The target was an MI domain-containing protein from Mesangiospermae, possibly just one domain of it.

Target sequence: MNGKMAGIMFESVLSSLEDAVNDAPKAPEFLGRIFAKVVMEDMAPLRDIGRLLCEGGEEPGCLRESGLAADVLGNIFETIKLERGDTVLDEIRASSNLPLQDFRPLHPIKSKLDAFF

Starting antibody Fv, with heavy (HC) and light (LC) chains each numbered sequentially: VH: EVQLQESGPSLVKPSQTLSLTCSVTGDKISYGYWSWIRKFPGNKLEYMGYIYYGDDTQYHPSLKSRISITRDTSKNQHYLQLSSVTTEDTATYYCANGYATYWGEGTLVTVSA VL: DIVLTQSPATLSVTPGDSVSLSCRASQSIKDYLHWYQQKSHESPRLLIKYASSSVSGIPSRFSGSGSGTDFTLSINSVETEDFGMYFCQQAKDNPLTFGGGTKLEIK

Here is the predicted structure of the unmutated complex.
């Protein structure tokens, strides 16, 4: 699967996340684990997944402003930390150039990302 | 276009529970987060709390023992309940979306014996 | 609680003037500072988010600056529609708190 096809699939999944979370509250955790595997196996860089999260949702930016983008990203970080340790996570975060401030909604919503600020 | 409208009683007696409804059109309340803010006499604003996905809430710590924010996604409404009110709870109550781009018109609630 | 102190309490200006409104936090809030406008008989509206980020639909004459504890809302060439109350709000820690407001009025 090439990077363009993977991006289209990820965009489609992310466009339905806001509906999905009301019926499946663990959807951010599950999606975070999947994206963490994608990053750890070099199938897509964290920067690209982060951009899709920030811009994603039913409308552009909805996942960021709802707190879901931060929760998915925090689950990505937690999964990488648990499976590969802090050093690997720090290297992946440093290379991603993701400004974590961009993932916070206007007012704080508890998310898995909170531990990584 | 998103519109929010507060509804509920304008007069509540001390020790009673204040109950307000925010009716939302143009967006689904299952998306994002939805807030209650009040403005006291003297132009002082207080962010009371908000509800978001999974029906989780964040409340002002001083209100935590007597505030409840809930929602009914089938009616596209969210609700404020504030128990054991006193005259110090007299304020204009606003509902807003979490992006703070859309606010209701506000409803004045007076707590008086 | 993080206290936000806004100054001045009232600012009297002539349309066309450029003005600056101050908000000072009792402790660092990084850039987690938002600015709101409330005109008479209207609900508040968001003007600036995260100290300096623009908001869609807000005139470019509104800008924000600062970080940490000292923040400024600038209005370049005040228009008659700009008179009203301005509030800063911090979103760093619970409870979320507002400043006491600055009233912008016609001289």
């Amino acid at each position: 699967m090439n990077g363009k096809m993977a991006g289209i699939m990820f965009e489609s999944v992310l466009s339905s996340l806001e509906d999905a979370v009301n019926d499946a509250p663990k959807a951010p955790e599950f999606l975070g684990r999947i994206f963490a595997k994608v990053v750890m196996e070099d199938m897509a860089p964290l920067r690209d997944i982060g951009r899709l999260l920030c811009e994603g949702g039913e409308e552009p930016g909805c996942l960021r402003e709802s707190g879901l983008a931060a929760d998915v990203l925090g689950n990505i970080f937690e999964t990488i930390k648990l499976e590969r340790g802090d050093t690997v996570l720090d290297e992946i975060r440093a290379s991603s150039n993701l400004p974590l401030q961009d993932f916070r909604p206007l007012h704080p919503i508890k998310s898995k990302l909170d531990a990584f600020f | 276009e998103v519109q929010l409208q507060e509804s509920g009683p304008s007069l509540v007696k001390p020790s009673q529970t204040l109950s307000l409804t925010c009716s939302v059109t143009g967006d689904k309340i299952s998306y994002g987060y939805w807030s209650w803010i009040r403005k006291f006499p003297g132009n002082k604003l207080e962010y009371m709390g908000y509800i978001y996905y999974g029906d989780d809430t964040q409340y002002h710590p001083s209100l935590k023992s007597r505030i409840s924010i809930t929602r009914d996604t089938s009616k596209n409404q969210h609700y404020l309940q504030l128990s054991s009110v006193t005259t110090e709870d007299t304020a204009t109550y606003y509902c807003a979306n979490g992006y703070a781009t859309y606010w209701g018109e506000g409803t004045l609630v007076t707590v008086s014996a | 609680d993080i206290v936000l102190t806004q100054s001045p309490a009232t600012l009297s200006v002539t349309p066309g003037d450029s003005v600056s409104l101050s908000c000072r936090a009792s402790q660092s809030i990084k850039d987690y500072l938002h600015w709101y406008q409330q005109k008479s008989h209207e609900s508040p509206r968001l003007l600036i988010k995260y100290a300096s980020s623009s908001v869609s639909g807000i005139p470019s004459r509104f800008s924000g600056s600062g970080s940490g504890t000292d923040f400024t809302l600038s209005i370049n060439s005040v228009e008659t529609e700009d008179f009203g109350m301005y509030f800063c709000q911090q979103a760093k820690d619970n409870p979320l708190t507002f400043g006491g407001g600055t009233k912008l009025e016609i001289k």

Every structure and binding verdict here came from computation rather than experiment.

## Mutant 1: HC Tyr33Val

HC Tyr33, in CDR-H1, packed against target Pro105, His107 and Ile109 and hydrogen-bonded to the backbone of Leu106 and His107. The valine mutant was predicted to associate less readily than the starting design, which remained the reference. No reliable pose emerged, but valine presumably lacked the reach and hydroxyl to hold this loop.

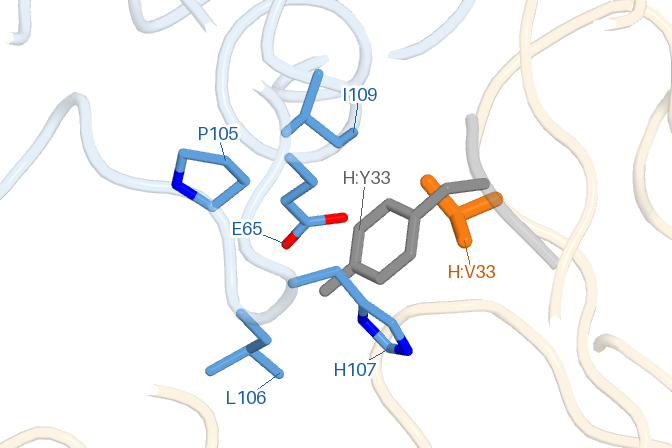
HC Tyr33Val near target Pro105, His107 and Ile109, with the old side chain gray, the new one orange and target residues blue. Throughout, dashed lines are the polar contacts of just the one model drawn; the text counts only contacts that most of the models share.

## Mutant 2: LC Tyr50Asp

LC Tyr50, in CDR-L2, hydrogen-bonded to the backbone of target Pro105. The binder with aspartate badly underperformed the reference in prediction and could not be placed with confidence. A short carboxylate was probably a poor substitute, being unable to donate a bond to a backbone carbonyl.

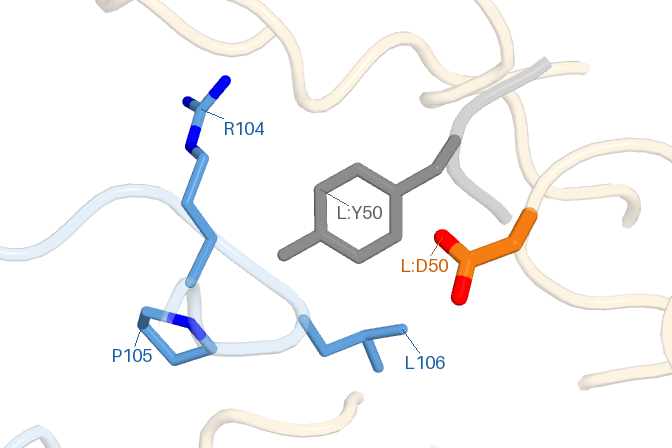
LC Tyr50Asp beside target Arg104, Pro105 and Leu106.

## Mutant 3: HC Tyr99Phe and LC His34Gln

HC Tyr99 (CDR-H3) rested on target Glu65, while LC His34 (CDR-L1) packed against target Leu106 and bonded to its backbone. The short version: much worse predicted binding. The pose was uncertain, and losing the hydroxyl could not be separated from losing the imidazole.

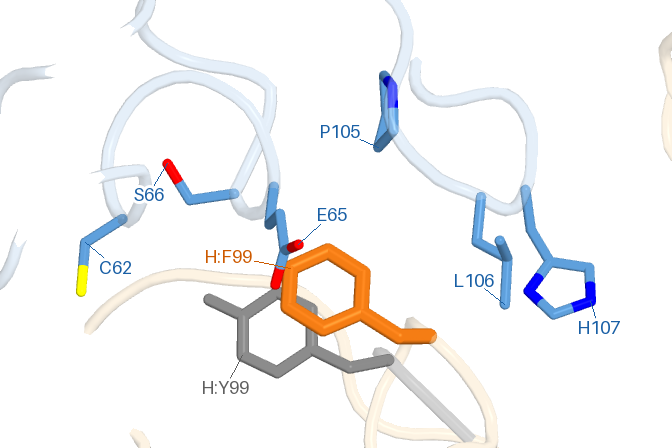
HC Tyr99Phe, laid onto the earlier pose, near target Cys62, Glu65 and Ser66.

## Mutant 4: HC Tyr31Asn and Tyr33Val

In CDR-H1, HC Tyr31 packed on target Glu18 and hydrogen-bonded to Glu58, while HC Tyr33 held the target's His107 loop. Replacing both seemed to hurt modelled binding. No trustworthy pose resulted, and since Tyr33Val was harmful alone, the asparagine's effect stayed unclear.

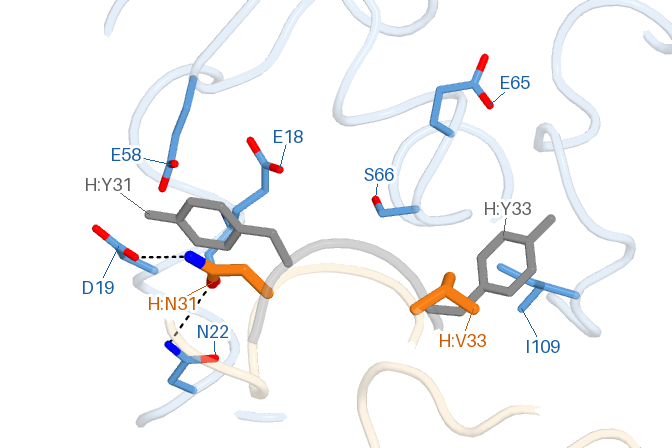
HC Tyr31Asn and Tyr33Val with target Glu18, Glu58 and Ile109.

## Mutant 5: LC Tyr50Arg

Here arginine replaced the LC tyrosine that bonded to target Pro105. Modelled with the target, it was seemingly a weaker binder, again without a dependable pose. With both charges disfavored, the site probably preferred a neutral aromatic ring.

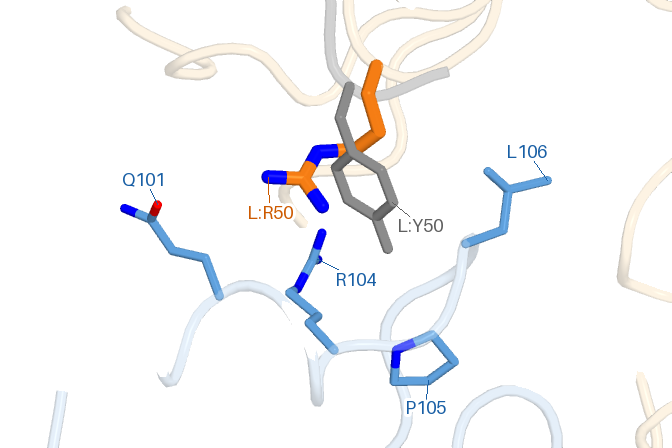
LC Tyr50Arg near target Gln101, Arg104 and Pro105.

## Mutant 6: HC Ile29Asn

HC Ile29, in CDR-H1, had no steady target contact. The asparagine mutant was predicted to associate more readily and became the reference. Asparagine made no lasting contact either, but the pose shifted: HC Tyr52 gained a hydrogen bond to target Asp71, while LC Tyr32 lost one to target Arg104. The benefit was presumably indirect, perhaps through loop shape.

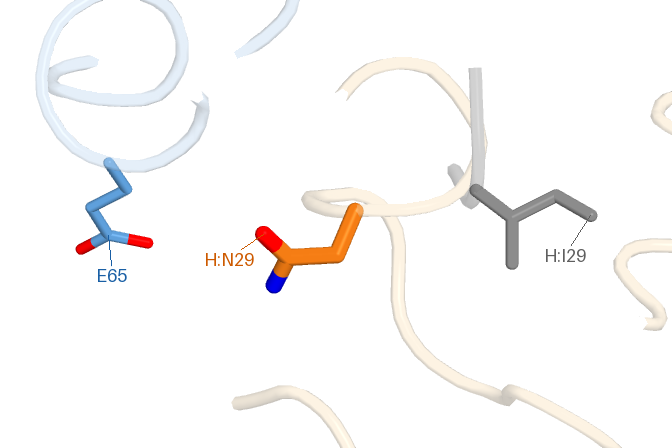
HC Ile29Asn near target Glu65, with the old binder laid onto the new pose.

## Mutant 7: HC Gly98Ser and LC Leu96Ile

HC Gly98 (CDR-H3) made a backbone hydrogen bond to target His107, which LC Leu96 (CDR-L3) packed against. The binder with both replacements outbound the reference in prediction, and both were carried forward.

The serine only grazed target Glu65 and Ser66, and the isoleucine target His107 and Ile109. Elsewhere, HC Tyr31 engaged target Asn22, HC Tyr33 packed on target Pro105, and HC Asp27 drew away from the like-charged target Glu59. These adjustments may have explained the gain, though neither replacement could be credited alone.

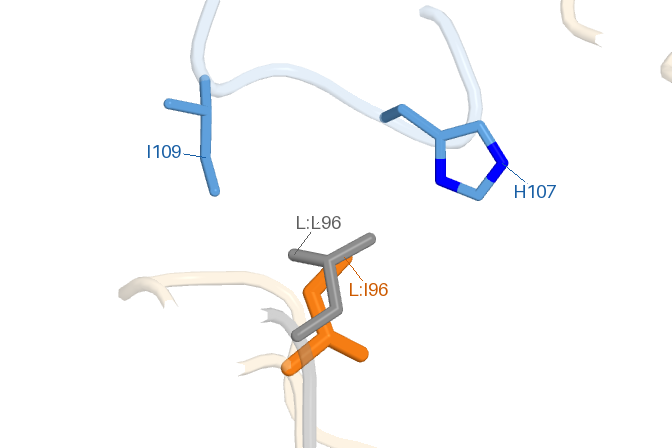
LC Leu96Ile beside target His107 and Ile109.

## Mutant 8: LC Lys92Tyr and Asp93Asn

Both CDR-L3 residues only brushed target Ile109. In short, predicted binding was far worse. Neither new side chain made steady contact, and the HC contacts just gained with target Asn22 and Pro105 disappeared. Local contacts did not explain so large a drop.

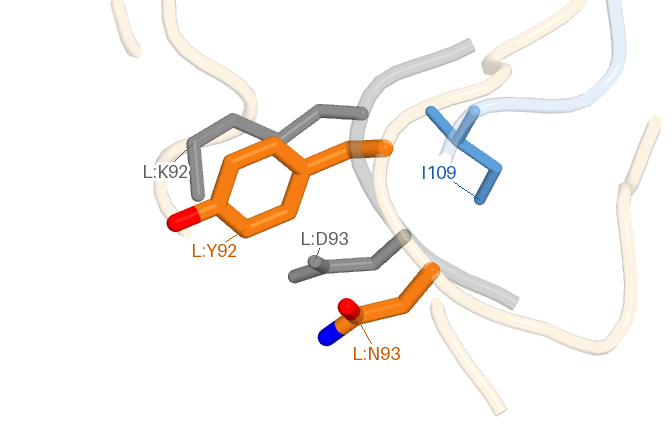
LC Lys92Tyr and Asp93Asn near target Ile109.

## Mutant 9: HC Tyr50Asn

HC Tyr50, in CDR-H2, packed against target His107. Asparagine appeared to hurt modelled binding severely. It scarcely reached target Ile109, and HC Tyr47 lost its hydrogen bond to target His107. The large ring was likely part of an aromatic cradle for that histidine.

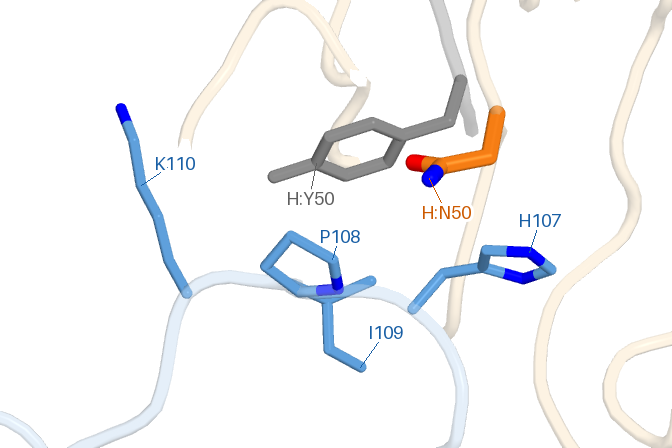
HC Tyr50Asn with target His107, Pro108, Ile109 and Lys110.

## Mutant 10: HC Gly54Leu and LC Tyr50Ala

HC Gly54 (CDR-H2) lay at the edge of target Pro25. LC Tyr50 now packed on target Arg104 and Pro105, keeping its backbone bond. As modelled, the double mutant was a much weaker binder. Leucine packed on target Pro25, but alanine made no steady contact and the pose moved. Losing the tyrosine plausibly contributed, although neither replacement was tried alone.

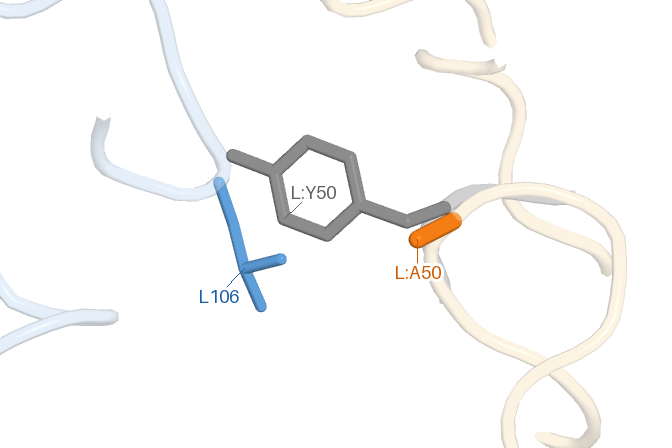
LC Tyr50Ala near target Leu106, with the old binder laid onto the new pose.

## Mutant 11: HC Tyr33Trp

In this reference, HC Tyr33 packed on target Pro105 and His107 and bonded to the latter's backbone. The tryptophan mutant was expected to associate less readily. The indole lay against target His107, Lys110 and Ser111 without that bond, and HC Tyr52 lost its bonds to the backbone of target Ser66 and Gly67. Aromatic bulk apparently could not stand in for tyrosine's shape and hydroxyl.

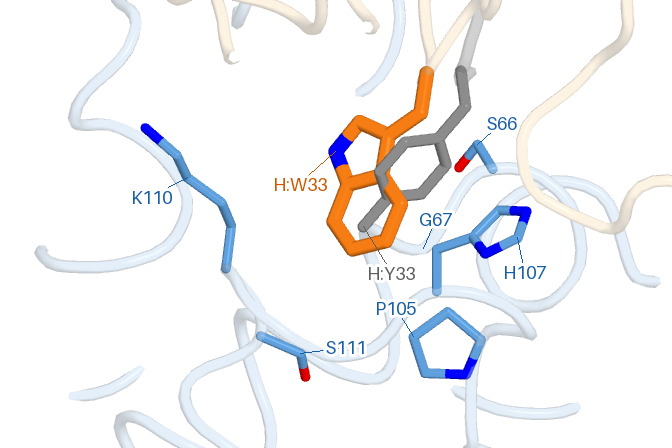
HC Tyr33Trp among target Pro105, His107, Lys110 and Ser111.

## Mutant 12: LC Asp31Tyr

LC Asp31, in CDR-L1, formed a salt bridge with target Arg104. The binder with tyrosine fell far short of the reference in prediction. The ring only skimmed target Gln101 and Asp102, and the pose shifted, suggesting that the charge pair had helped position the LC.

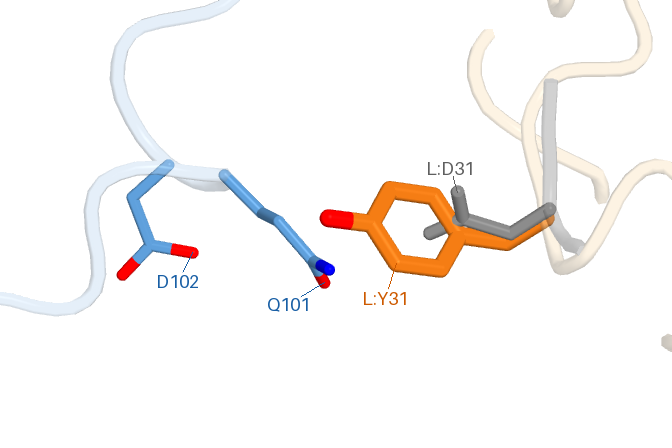
LC Asp31Tyr near target Gln101 and Asp102, with the old binder laid onto the new pose.

## Mutant 13: HC Tyr33Val and Ser98Asp

HC Tyr33 held target Pro105 and His107, while HC Ser98 lightly touched target Glu65 and Ser66. The short version: worse predicted binding. Valine still packed on target His107 but lacked the backbone bond, and aspartate made only glancing contact with target Leu106 and His107. This fitted the earlier Tyr33 results and left the aspartate's share unknown.

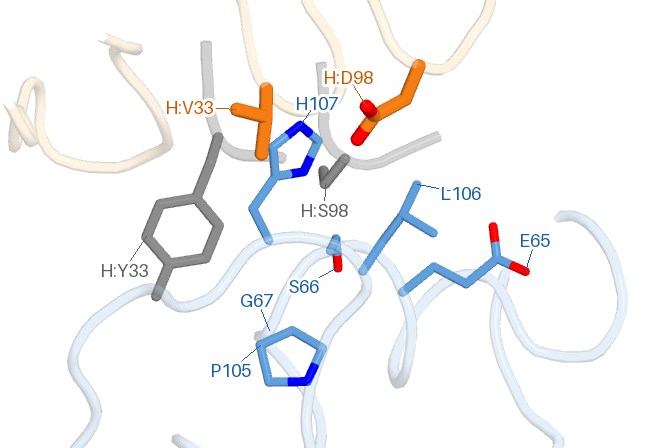
HC Tyr33Val and Ser98Asp with target Glu65, Ser66, Pro105 and His107.

## Mutant 14: HC Tyr31Gly

HC Tyr31 now packed on target Val21 and Asn22 and hydrogen-bonded to Asn22. Glycine seemed to help modelled binding, and this mutant became the reference. It made only marginal contact with target Ser66, so direct contacts did not explain the gain. Less bulk or a more flexible backbone may have let CDR-H1 settle better.

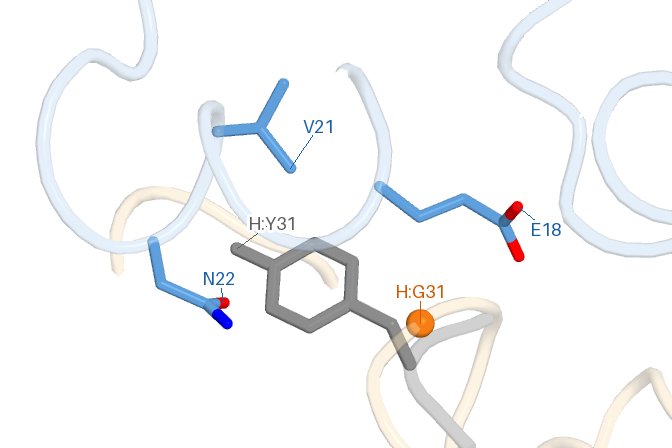
HC Tyr31Gly near target Glu18, Val21 and Asn22.

## Mutant 15: HC Gly54Arg

HC Gly54 still only grazed target Pro25. In the modelled complex, the arginine mutant was seemingly a far weaker binder. It formed a salt bridge with target Asp71, but the pose shifted, breaking those from HC Asp56 to target Lys110 and from LC Asp31 to target Arg104. Accommodating a large side chain probably cost more than the new charge pair returned.

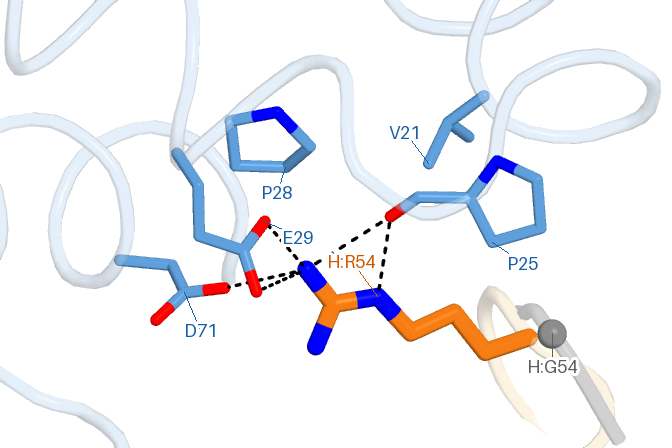
HC Gly54Arg with target Val21, Pro25 and Asp71.

## Mutant 16: HC Gly54Arg and Gln58Glu

This mutant combined replacements at HC Gly54, beside target Pro25, and HC Gln58 (CDR-H2), which packed on target Lys110. It was predicted to associate less readily than the reference. Arginine paired with target Asp71 and packed on Val21 and Pro25, but the pose moved and HC Tyr52 lost its bonds to the target backbone. Glutamate seemed to soften arginine's penalty, although its faint contact with target Pro108 and Lys110 did not show why.

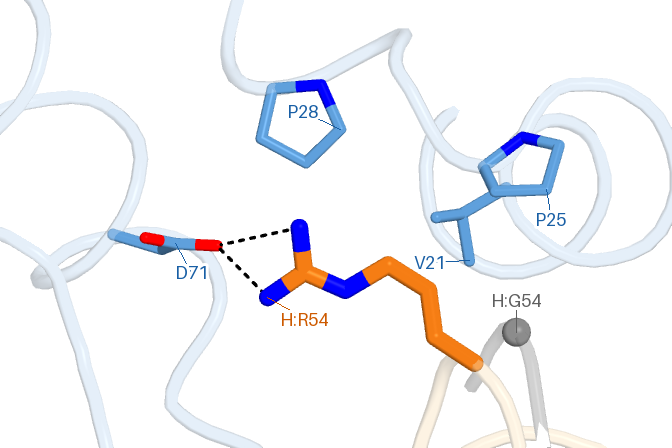
HC Gly54Arg near target Val21, Pro25, Pro28 and Asp71.

## Mutant 17: HC Lys28Ser

HC Lys28, in CDR-H1, packed on target Cys62 and formed a salt bridge with Glu65. The binder with serine was computed to underperform the reference by a wide margin. Serine hydrogen-bonded to target Glu58 instead, while LC Tyr32 let go of target Asp114. This acidic patch likely suited a long, positive side chain.

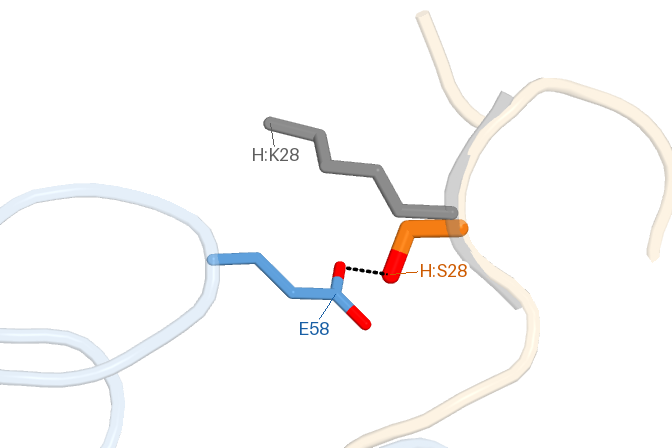
HC Lys28Ser near target Glu58, with the old binder laid onto the new pose.

## Mutant 18: HC Asp56Lys

HC Asp56, in CDR-H2, formed a salt bridge with target Lys110. In brief, predicted binding was much worse. The lysine found no steady partner, the pose shifted, and HC Tyr33 and Tyr52 lost their bonds to the target backbone. Reversing the charge probably turned attraction into repulsion.

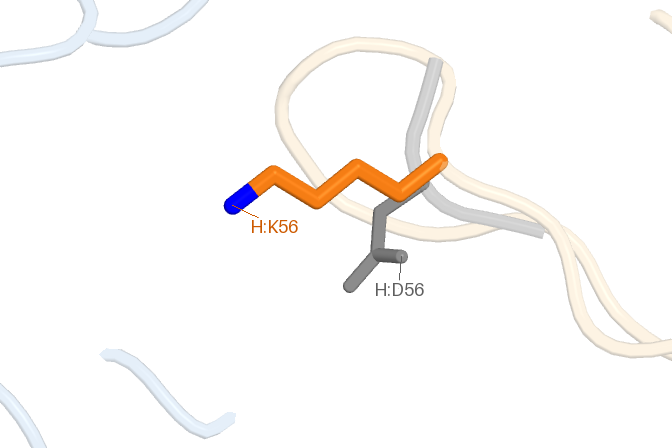
HC Asp56Lys, with the old binder laid onto the new pose and no target residue close enough to draw.

## What the predictions favored

The best design was mutant 14, carrying HC Ile29Asn, Tyr31Gly and Gly98Ser plus LC Leu96Ile. It had a confidently modelled interface and was predicted to bind far better than the start.

Final sequence: VH: EVQLQESGPSLVKPSQTLSLTCSVTGDKNSGGYWSWIRKFPGNKLEYMGYIYYGDDTQYHPSLKSRISITRDTSKNQHYLQLSSVTTEDTATYYCANSYATYWGEGTLVTVSA VL: DIVLTQSPATLSVTPGDSVSLSCRASQSIKDYLHWYQQKSHESPRLLIKYASSSVSGIPSRFSGSGSGTDFTLSINSVETEDFGMYFCQQAKDNPITFGGGTKLEIK

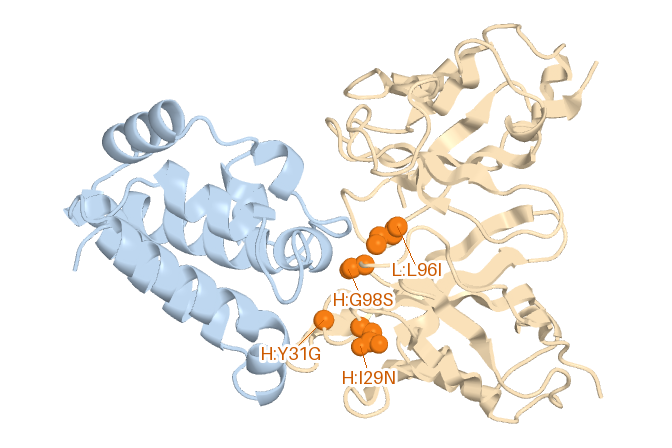
The final complex, with the target pale blue, the binder pale orange and side chains that differ from the start as orange spheres.

The predictions favored aromatic rings and hydrogen bonds around the target's Arg104 to Lys110 loop. HC Tyr33, Tyr47 and Tyr50 surrounded target His107, LC Tyr50 held target Pro105, and LC His34 held target Leu106. On the other flank, HC Tyr52 and Tyr53 bonded to target Asp71, and HC Tyr99 lay across target Cys62, Glu65 and Ser66. Of these positions, only HC 33, HC 50 and LC 50 were tested singly, and each preferred tyrosine.

Complementary charges were also favored: aspartate at HC 56 for target Lys110, aspartate at LC 31 for target Arg104, and lysine at HC 28 for target Glu65. The modelled gains came at lightly contacting or noncontacting positions in the final design, with asparagine at HC 29, glycine at HC 31, and HC Ser98 together with LC Ile96. The predictions argued against replacing the central tyrosines, removing or reversing the paired charges, and putting bulk at HC 54, even where it added a contact.